# Side-chain variants of a nanobody against a Bradyrhizobium integrase

## The starting interface

The starting design was a 116-residue nanobody (VHH) modelled against a site-specific integrase/recombinase from Bradyrhizobium, of which the sequence below may be a single domain.

Target sequence: MILTDRLCEKRVAQRTKFYDRKCPGLYVSITAAGVATFSFKFTDRQTGKQRTGWLGIYNPETFTVEDARSKVYGLKAMGARPWPRPSATRRL

Starting nanobody: QLQLVESGGGLVQAGGSMRLSCAASGTIENYFMGWHRQAPGKQRELVAKIFLFAIHYDDSVKGRFTISRDNTKNTVYLQMNSLKVEDTAVYYCAAQPLFGGGWDYWGQGTQVTVSS

Predicted structure:
């Protein structure tokens, strides 16, 4: 599907992931409590392993779907450079 | 360590214009760059941020302020037009990495004073 800010504001019965068709690798995870968190799933070019990096929490005023897409576009443009390694502690 | 230094602040009459600059010690191409401000007795607030196609303004400055960046000079600008006394604050430049949602690097700030 194409992610929208409207989708990020919806309630779900259980935690659900939605992948963005416009920005491959971008997904939002929406919890039953209504918290929408953006992540980027990618293949690490050095190891060939699939990895996931945290991008931010949806907020209609400060962090939108377009902000999350812009972060992914920036990460993809770094393709000739080592990508930053996400930390598990950043989830908090 | 990315270091940020603001310049261009000062005293200006209400209705006037001013441009702030933020010089970075290294490449800024992979950061959201933002301007924040803190008025006396108030919390620091985001004024504007920019990365690629994502540009956001606080509602109080929309249509009056313009953020821009020059990656070849590692510099971010804030053009402030139609200034109001309420815009009086210390203005800070900040940088947010692509992974994570925090503003990790901050400048020292530059004072903007708008007189009526």
């Amino acid at each position: 599907m194409i992610l929208t800010d409207r989708l990020c504001e919806k309630r779900v019965a259980q935690r659900t992931k939605f992948y963005d068709r416009k920005c491959p690798g971008l997904y939002v995870s929406i919890t039953a409590a209504g918290v929408a968190t953006f992540s980027f799933k990618f293949t690490d070019r050095q190891t060939g392993k699939q990895r996931t990096g945290w991008l931010g929490i949806y907020n209609p005023e400060t962090f939108t779907v377009e902000d999350a897409r812009s972060k992914v576009y920036g990460l993809k443009a770094m393709g000739a450079r080592p990508w930053p390694r996400p930390s598990a502690t950043r989830r908090l | 360590q990315l270091q940020l230094v603001e310049s261009g602040g000062g005293l200006v009459q209400a209705g006037g214009s001013m441009r702030l600059s933020c010089a970075a010690s290294g490449t800024i191409e992979n950061y959201f760059m933002g301007w924040h401000r803190q008025a006396p007795g108030k919390q620091r607030e985001l004024v504007a941020k920019i990365f690629l196609f994502a540009i956001h303004y606080d509602d109080s400055v929309k249509g009056r302020f313009t953020i821009s960046r020059d990656n070849t000079k590692n510099t971010v600008y804030l053009q402030m037009n139609s200034l109001k006394v309420e815009d009086t604050a210390v203005y800070y430049c900040a940088a947010q990495p692509l992974f994570g949602g925090g503003w990790d690097y901050w400048g020292q700030g530059t004072q903007v004073t708008v007189s009526s």

Every structure and every statement about binding here is a prediction drawn from a modelled interface, and none was measured. Residues are numbered sequentially along each chain, without an antibody numbering scheme.

The nanobody sat along a target helix that presented residues from Glu66 to Met78. In CDR1, Glu29 formed a salt bridge with target Arg81, Asn30 rested on target Met78, and Phe32 lay against target Asp67 and Lys71. In CDR2, Lys49 paired with target Asp67 and hydrogen bonded to the backbone of target Thr62. Binder Phe51 covered target Ser70 and Gly74, and binder Leu52 met target Tyr73.

CDR3 surrounded target Lys71 with hydrogen bonds from the Gln96 side chain and the backbones of Pro97, Leu98 and Gly100. Binder Leu98 also lay across the helix, while binder Phe99 reached into a largely nonpolar site formed by target Phe42, Gly53, Leu55, Leu75 and Pro84. Binder Gly100 made a backbone-to-backbone hydrogen bond with Trp54 in a target strand.

Each round mutated the best design so far, called the baseline, and was compared with it.

## The helix face and the adjoining nonpolar site

In round 1, His56Lys/Leu98Trp gave a far poorer predicted binder, and the baseline was kept. Binder Leu98 had fitted against target Lys71, Gly74 and Leu75, whereas binder His56 had no consistent partner. The variant could not be placed reliably on the target. Tryptophan may be too bulky for the space leucine occupied, although the two mutations were not separated.

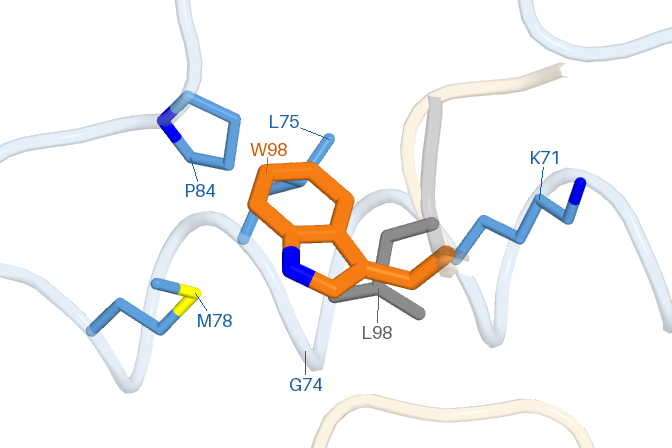
Leu98Trp, overlaid on the earlier pose near target Lys71, Gly74 and Leu75, with the old side chain in gray, the new one in orange and target residues in blue. Only one of the repeated predictions is pictured each time, with dashes for its possible hydrogen bonds; a bond that most other predictions lack is treated as absent in the text.

Round 2 introduced Ala54Thr, which ranked better and became the baseline. In CDR2, alanine had only grazed target Glu66, Asp67 and Ser70, while threonine made a definite contact with Glu66. The slightly larger, branched side chain probably filled a gap, and its hydroxyl is compatible with this polar end of the helix.

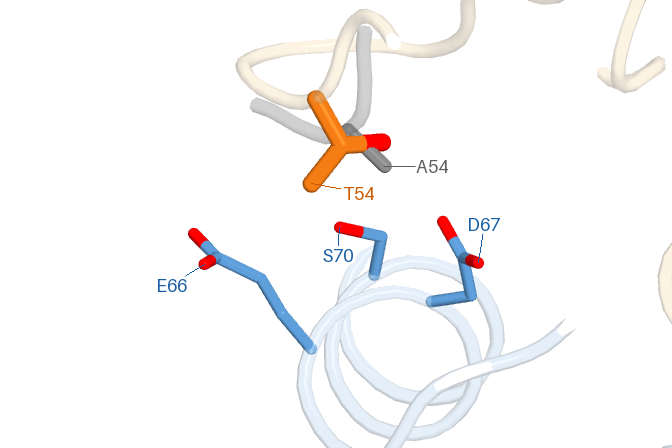
Ala54Thr beside target Glu66, Asp67 and Ser70.

Phe99Tyr/Tyr105Gly, in round 3, underperformed by a wide margin in silico and was dropped. Binder Phe99 had been enclosed by target Phe40, Phe42, Gly53, Leu55, Leu75 and Pro84, and no dependable pose emerged for the variant. Burying a hydroxyl among these residues could be costly. Binder Tyr105 made no lasting target contact, but replacing it with glycine may also have loosened CDR3.

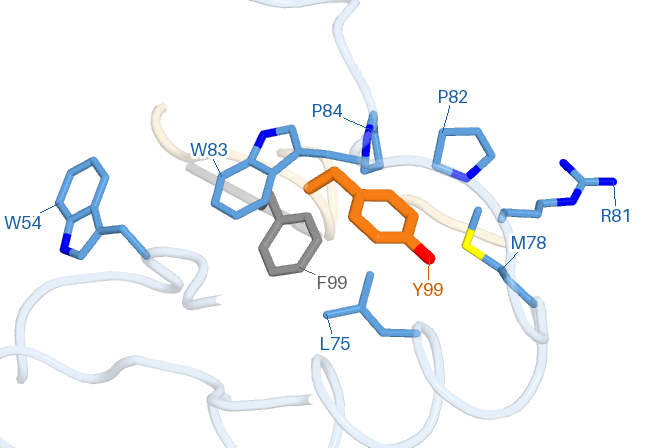
Phe99Tyr, overlaid on the earlier pose near target Trp54, Leu75, Met78 and Pro84.

In round 4, Asn30Tyr/Gln96Glu ranked about level with the baseline and was not adopted. Where asparagine had touched only target Met78, tyrosine spread over Gly74, Ala77, Met78 and Arg81. Binder Glu96 stayed against target Lys71 and replaced the glutamine's hydrogen bond with a salt bridge. Elsewhere, binder Thr54 lost its contact with target Glu66. Gains and losses may have cancelled, but neither mutation's own effect could be read from the pair.

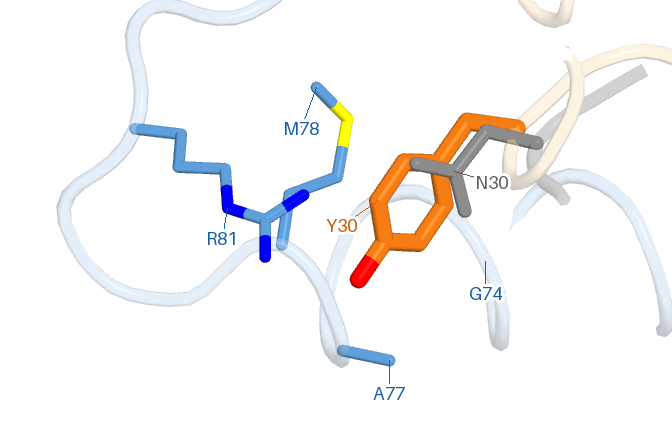
Asn30Tyr with target Gly74, Ala77, Met78 and Arg81.

Round 5 tested Leu98Asp/Phe99Val, which was computed to be highly unfavorable and was discarded. The two original CDR3 residues had shared target Leu75 and together linked the helix to the nonpolar site. The variant had no trustworthy placement. Aspartate would bring a charge onto a hydrophobic surface and valine would fill much less space than phenylalanine, so either could have contributed.

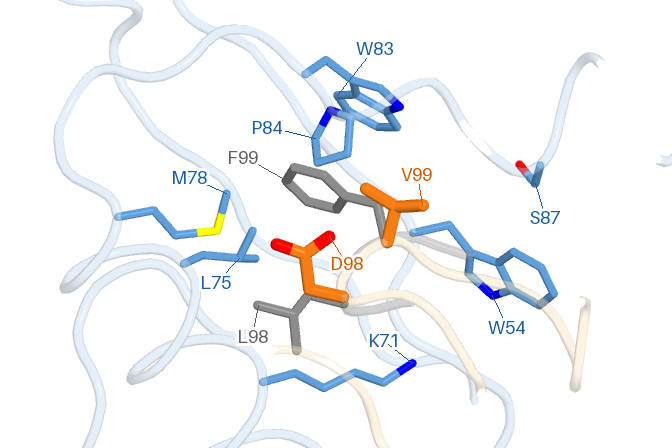
Leu98Asp/Phe99Val, overlaid on the earlier pose near target Trp54, Lys71, Leu75 and Pro84.

## Around target Ser70 and Lys71

The round 6 variant, Asn30Met/Phe51Leu, was a better predicted binder, and both mutations were carried forward. Binder Met30 kept the contact with target Met78, now with a nonpolar side chain. At binder position 51, phenylalanine had covered target Ser70 and Gly74, whereas leucine lay on Ser70 and Lys71. Nearby, binder Thr54 gained a hydrogen bond to target Ser70. The smaller leucine may have let CDR2 settle more comfortably, though the credit cannot be divided between the mutations.

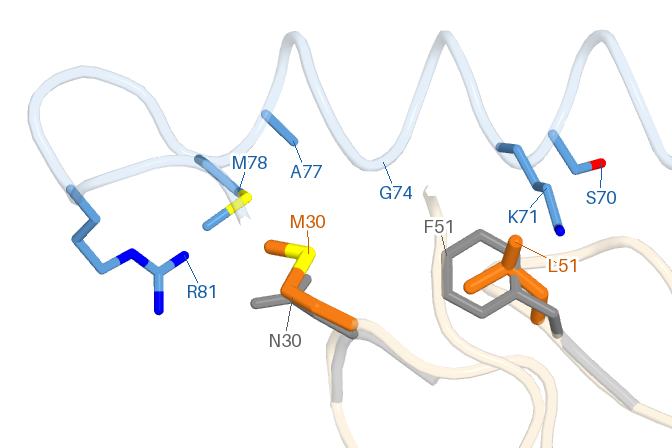
Asn30Met/Phe51Leu with target Ser70, Lys71, Gly74 and Met78.

Leu51Gln, alone in round 7, ranked far worse, so leucine stayed. Leucine's contacts with target Ser70 and Lys71 gave way to a complex that could not be modelled with confidence. Glutamine is similar in size but polar. Since both phenylalanine and leucine had been accommodated, this position appeared to need a nonpolar surface, even though its target neighbours carry polar groups.

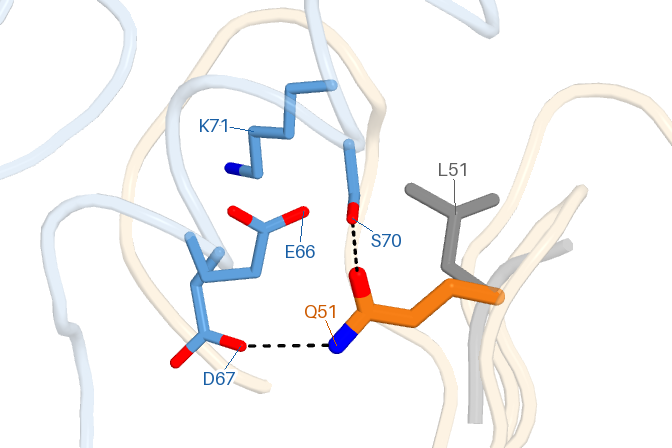
Leu51Gln near target Glu66, Asp67, Ser70 and Lys71.

In round 8, Leu98Gly/Gly102Asn was expected to be a much weaker binder and was set aside. Glycine removed the side chain that had covered target Lys71, Gly74 and Leu75, while binder Gly102 had lacked a regular partner. The variant's position on the target was uncertain. Lost packing and a more flexible CDR3 are a plausible explanation, but an effect of the asparagine was not excluded.

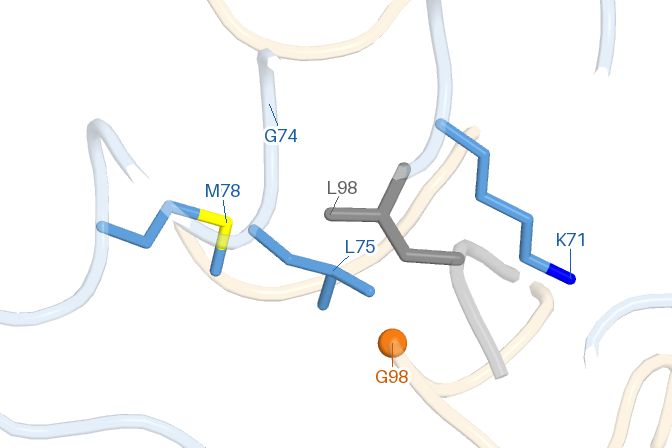
Leu98Gly with target Lys71, Gly74, Leu75 and Met78.

Round 9 combined Leu51Pro/Gly101Arg, which greatly underperformed in silico and left the baseline unchanged. Binder Leu51 had rested on target Ser70 and Lys71, and binder Gly101 had just brushed target Trp54, Leu55, Gly56 and Lys71. No reliable arrangement was found for the variant. Proline could have distorted CDR2, and arginine could have crowded the target strand while bringing a positive charge close to target Lys71.

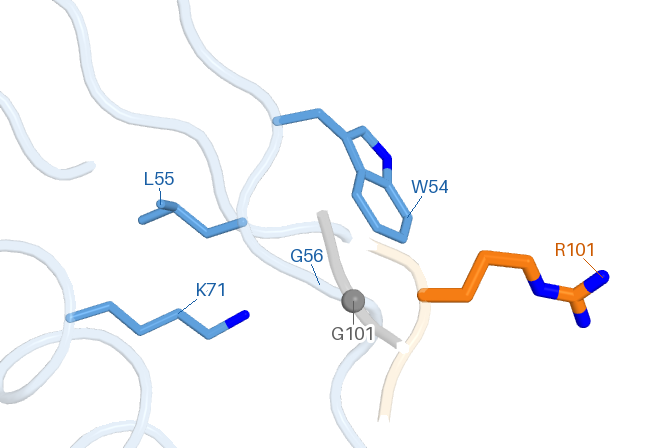
Gly101Arg near target Trp54, Leu55, Gly56 and Lys71.

Phe32His/Thr54His, in round 10, was a poorer predicted binder and was not retained. Binder Phe32 had been seated on target Asp67 and Lys71, which His32 scarcely reached. Binder His54 contacted target Glu66, Asp67 and Ser70, and exchanged threonine's hydrogen bond to Ser70 for one to Asp67. The reduced packing at binder position 32 may have outweighed these new contacts, or the exchange may itself have been unhelpful.

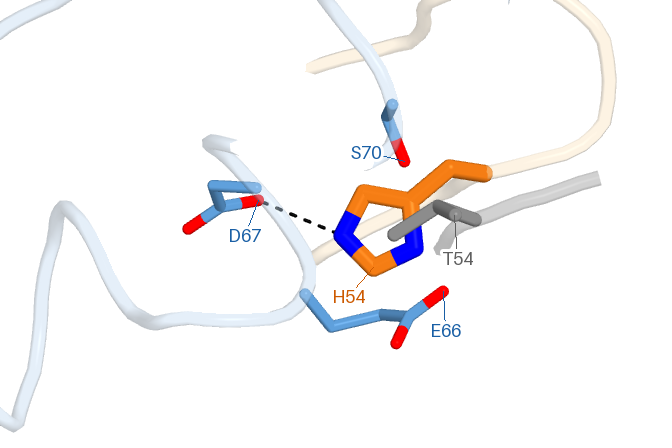
Thr54His beside target Glu66, Asp67 and Ser70.

## CDR3 and the surface near target Met78

In round 11, Asp104Glu left the ranking essentially unchanged, and aspartate was kept. Neither side chain made a persistent target contact from this CDR3 position. Lengthening an acidic residue outside the contact surface presumably altered little.

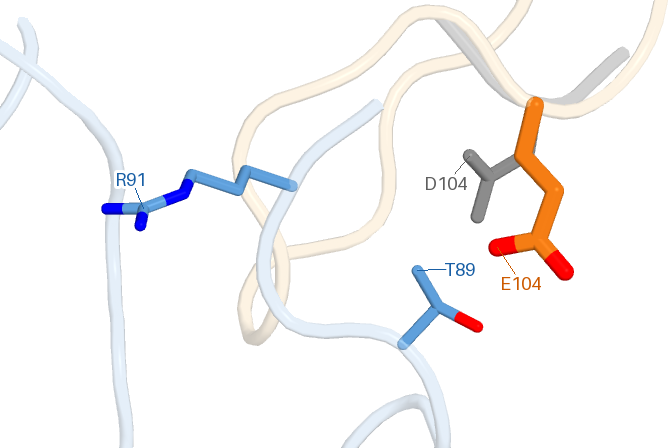
Asp104Glu with target Thr89 and Arg91.

Round 12, Leu51Tyr/Leu98Gly, was computed to be strongly unfavorable and was rejected. Both leucines had touched target Lys71, with binder Leu51 also on target Ser70 and binder Leu98 on target Gly74 and Leu75. Without them, the model gave no convincing pose. The result echoed round 8, which shared Leu98Gly, so it said little about tyrosine at binder position 51.

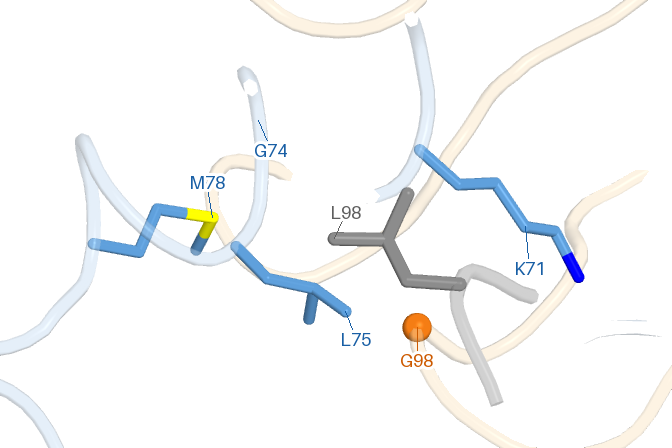
Leu98Gly beside target Lys71, Gly74, Leu75 and Met78.

Met30Tyr/Gly102Thr, in round 13, outperformed the baseline in silico and replaced it. Methionine had contacted only target Met78. Tyrosine covered target Gly74, Ala77 and Met78 and hydrogen bonded to the Ala77 backbone, while binder Thr102, in place of a glycine with no steady partner, only skimmed target Arg91.

Glycine and alanine leave a shallow patch on a helix, which can accept a flat ring and leave the backbone within reach of a hydroxyl. This made tyrosine a plausible contributor, but it was not isolated. It had also brought no net gain in round 4, where it was paired with Gln96Glu on an earlier baseline and lacked this hydrogen bond.

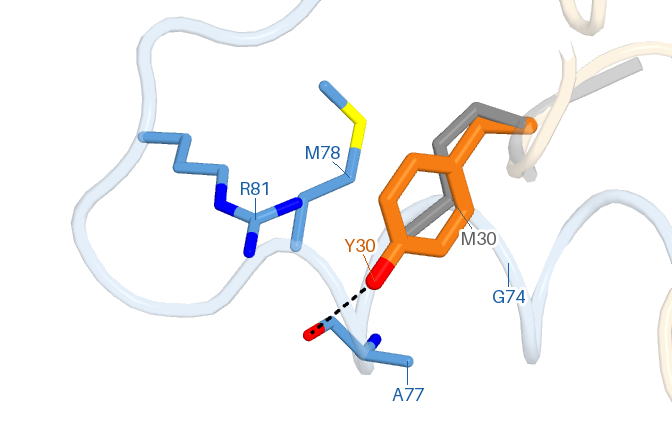
Met30Tyr with target Gly74, Ala77, Met78 and Arg81.

## Polar contacts along the target loop and helix

In round 14, His56Pro ranked far worse and was not kept. In this baseline, binder His56 hydrogen bonded to the backbone of target Glu61, whereas proline made no stable contact. The changes spread across the interface. Binder Tyr30, Leu51 and Leu52 lost packing against target Ala77, Lys71 and Tyr73, respectively, while binder Phe32 gained target Ser70 and binder Phe53 gained target Gly74 and Ala77. Proline probably disturbed the CDR2 backbone in addition to removing a hydrogen bond.

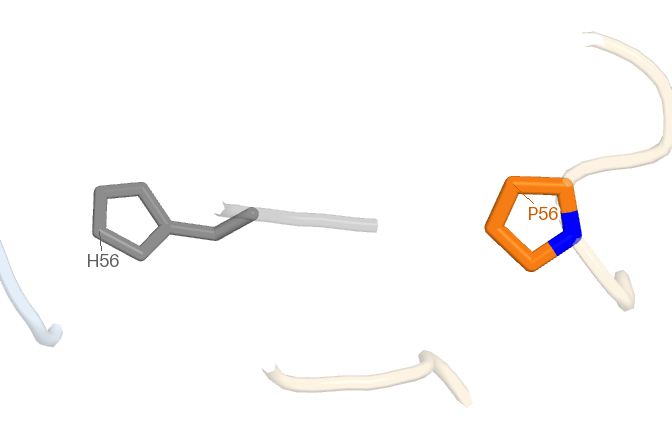
His56Pro, with the earlier binder overlaid on the new pose.

Lys49Phe/Leu98Ile, in round 15, was expected to be a far weaker binder, and the baseline stood. Phenylalanine could supply neither the lysine's salt bridge to target Asp67 nor its hydrogen bond to the target Thr62 backbone. Isoleucine is as nonpolar as leucine but branches nearer the backbone, so it might fit target Lys71, Gly74 and Leu75 less well. The complex was too uncertain for its contacts to distinguish these explanations.

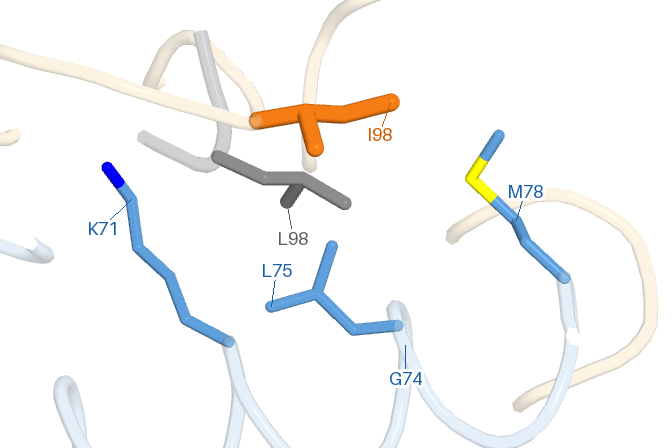
Leu98Ile with target Lys71, Gly74, Leu75 and Met78.

Round 16 introduced Tyr30Arg/Gln96Ser, a much poorer predicted binder that was not carried forward. Arginine touched target Met78 and Trp83 but gave up tyrosine's contacts with Gly74 and Ala77, including the backbone hydrogen bond. Serine still hydrogen bonded to target Lys71 but no longer packed against it as glutamine had. The nanobody also shifted, separating binder Leu52, His56 and Phe99 from target Tyr73, Glu61 and Pro86, respectively. New packing of binder Phe32 on target Ser70 and binder Lys49 on target Asp67 apparently did not compensate.

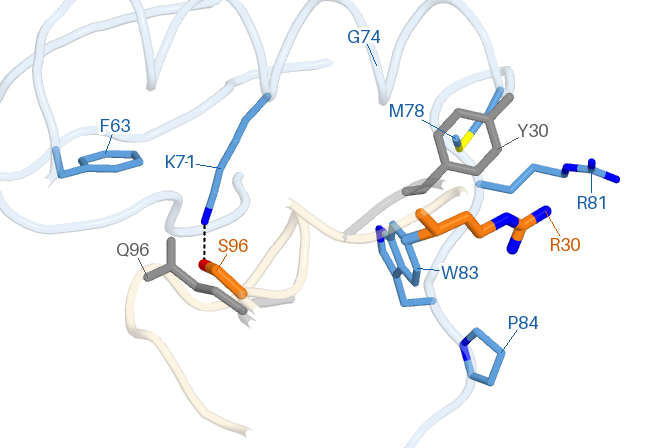
Tyr30Arg/Gln96Ser with target Lys71, Gly74, Met78, Arg81 and Trp83.

## The complete interface

The best design of the series was the round 13 variant, which differed from the start by Asn30Tyr/Phe51Leu/Ala54Thr/Gly102Thr. It ranked far better than the starting design, and its interface was predicted with moderate confidence.

Final nanobody: QLQLVESGGGLVQAGGSMRLSCAASGTIEYYFMGWHRQAPGKQRELVAKILLFTIHYDDSVKGRFTISRDNTKNTVYLQMNSLKVEDTAVYYCAAQPLFGGTWDYWGQGTQVTVSS

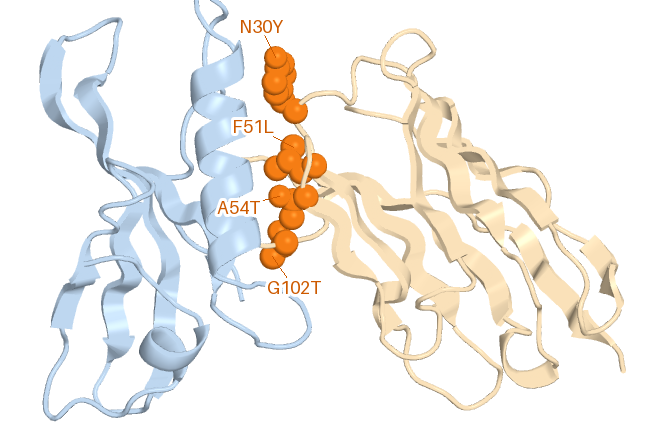
The whole final complex, with the target in pale blue, the binder in pale orange and the side chains that differ from the start as orange spheres.

The predictions favored a binder that surrounded target Lys71 and filled the neighbouring nonpolar site. Binder Phe32, Leu51, Gln96 and Leu98 packed around the lysine, with hydrogen bonds from Gln96 and the CDR3 backbone, while binder Phe99 reached target Phe40, Phe42, Leu55 and Leu75. Every variant that altered binder Leu98 or Phe99 ranked far worse, so the predictions supported keeping both, although neither was mutated alone.

In CDR2, the favored residues were a nonpolar leucine at position 51 and a small, hydroxyl-bearing threonine at 54, with Lys49 facing target Asp67 and His56 reaching the target Glu61 backbone. In CDR1, the best-ranked design placed a tyrosine at position 30 over target Gly74, Ala77 and Met78.

The clearest binder substitutions to avoid, each computed on its own, were glutamine at 51 and proline at 56. Paired mutations argued less directly against losing the positive charge at 49, replacing the phenyl ring at 32, combining arginine at 30 with a shortened side chain at 96, or changing the size, shape or polarity of the side chains at 98 and 99.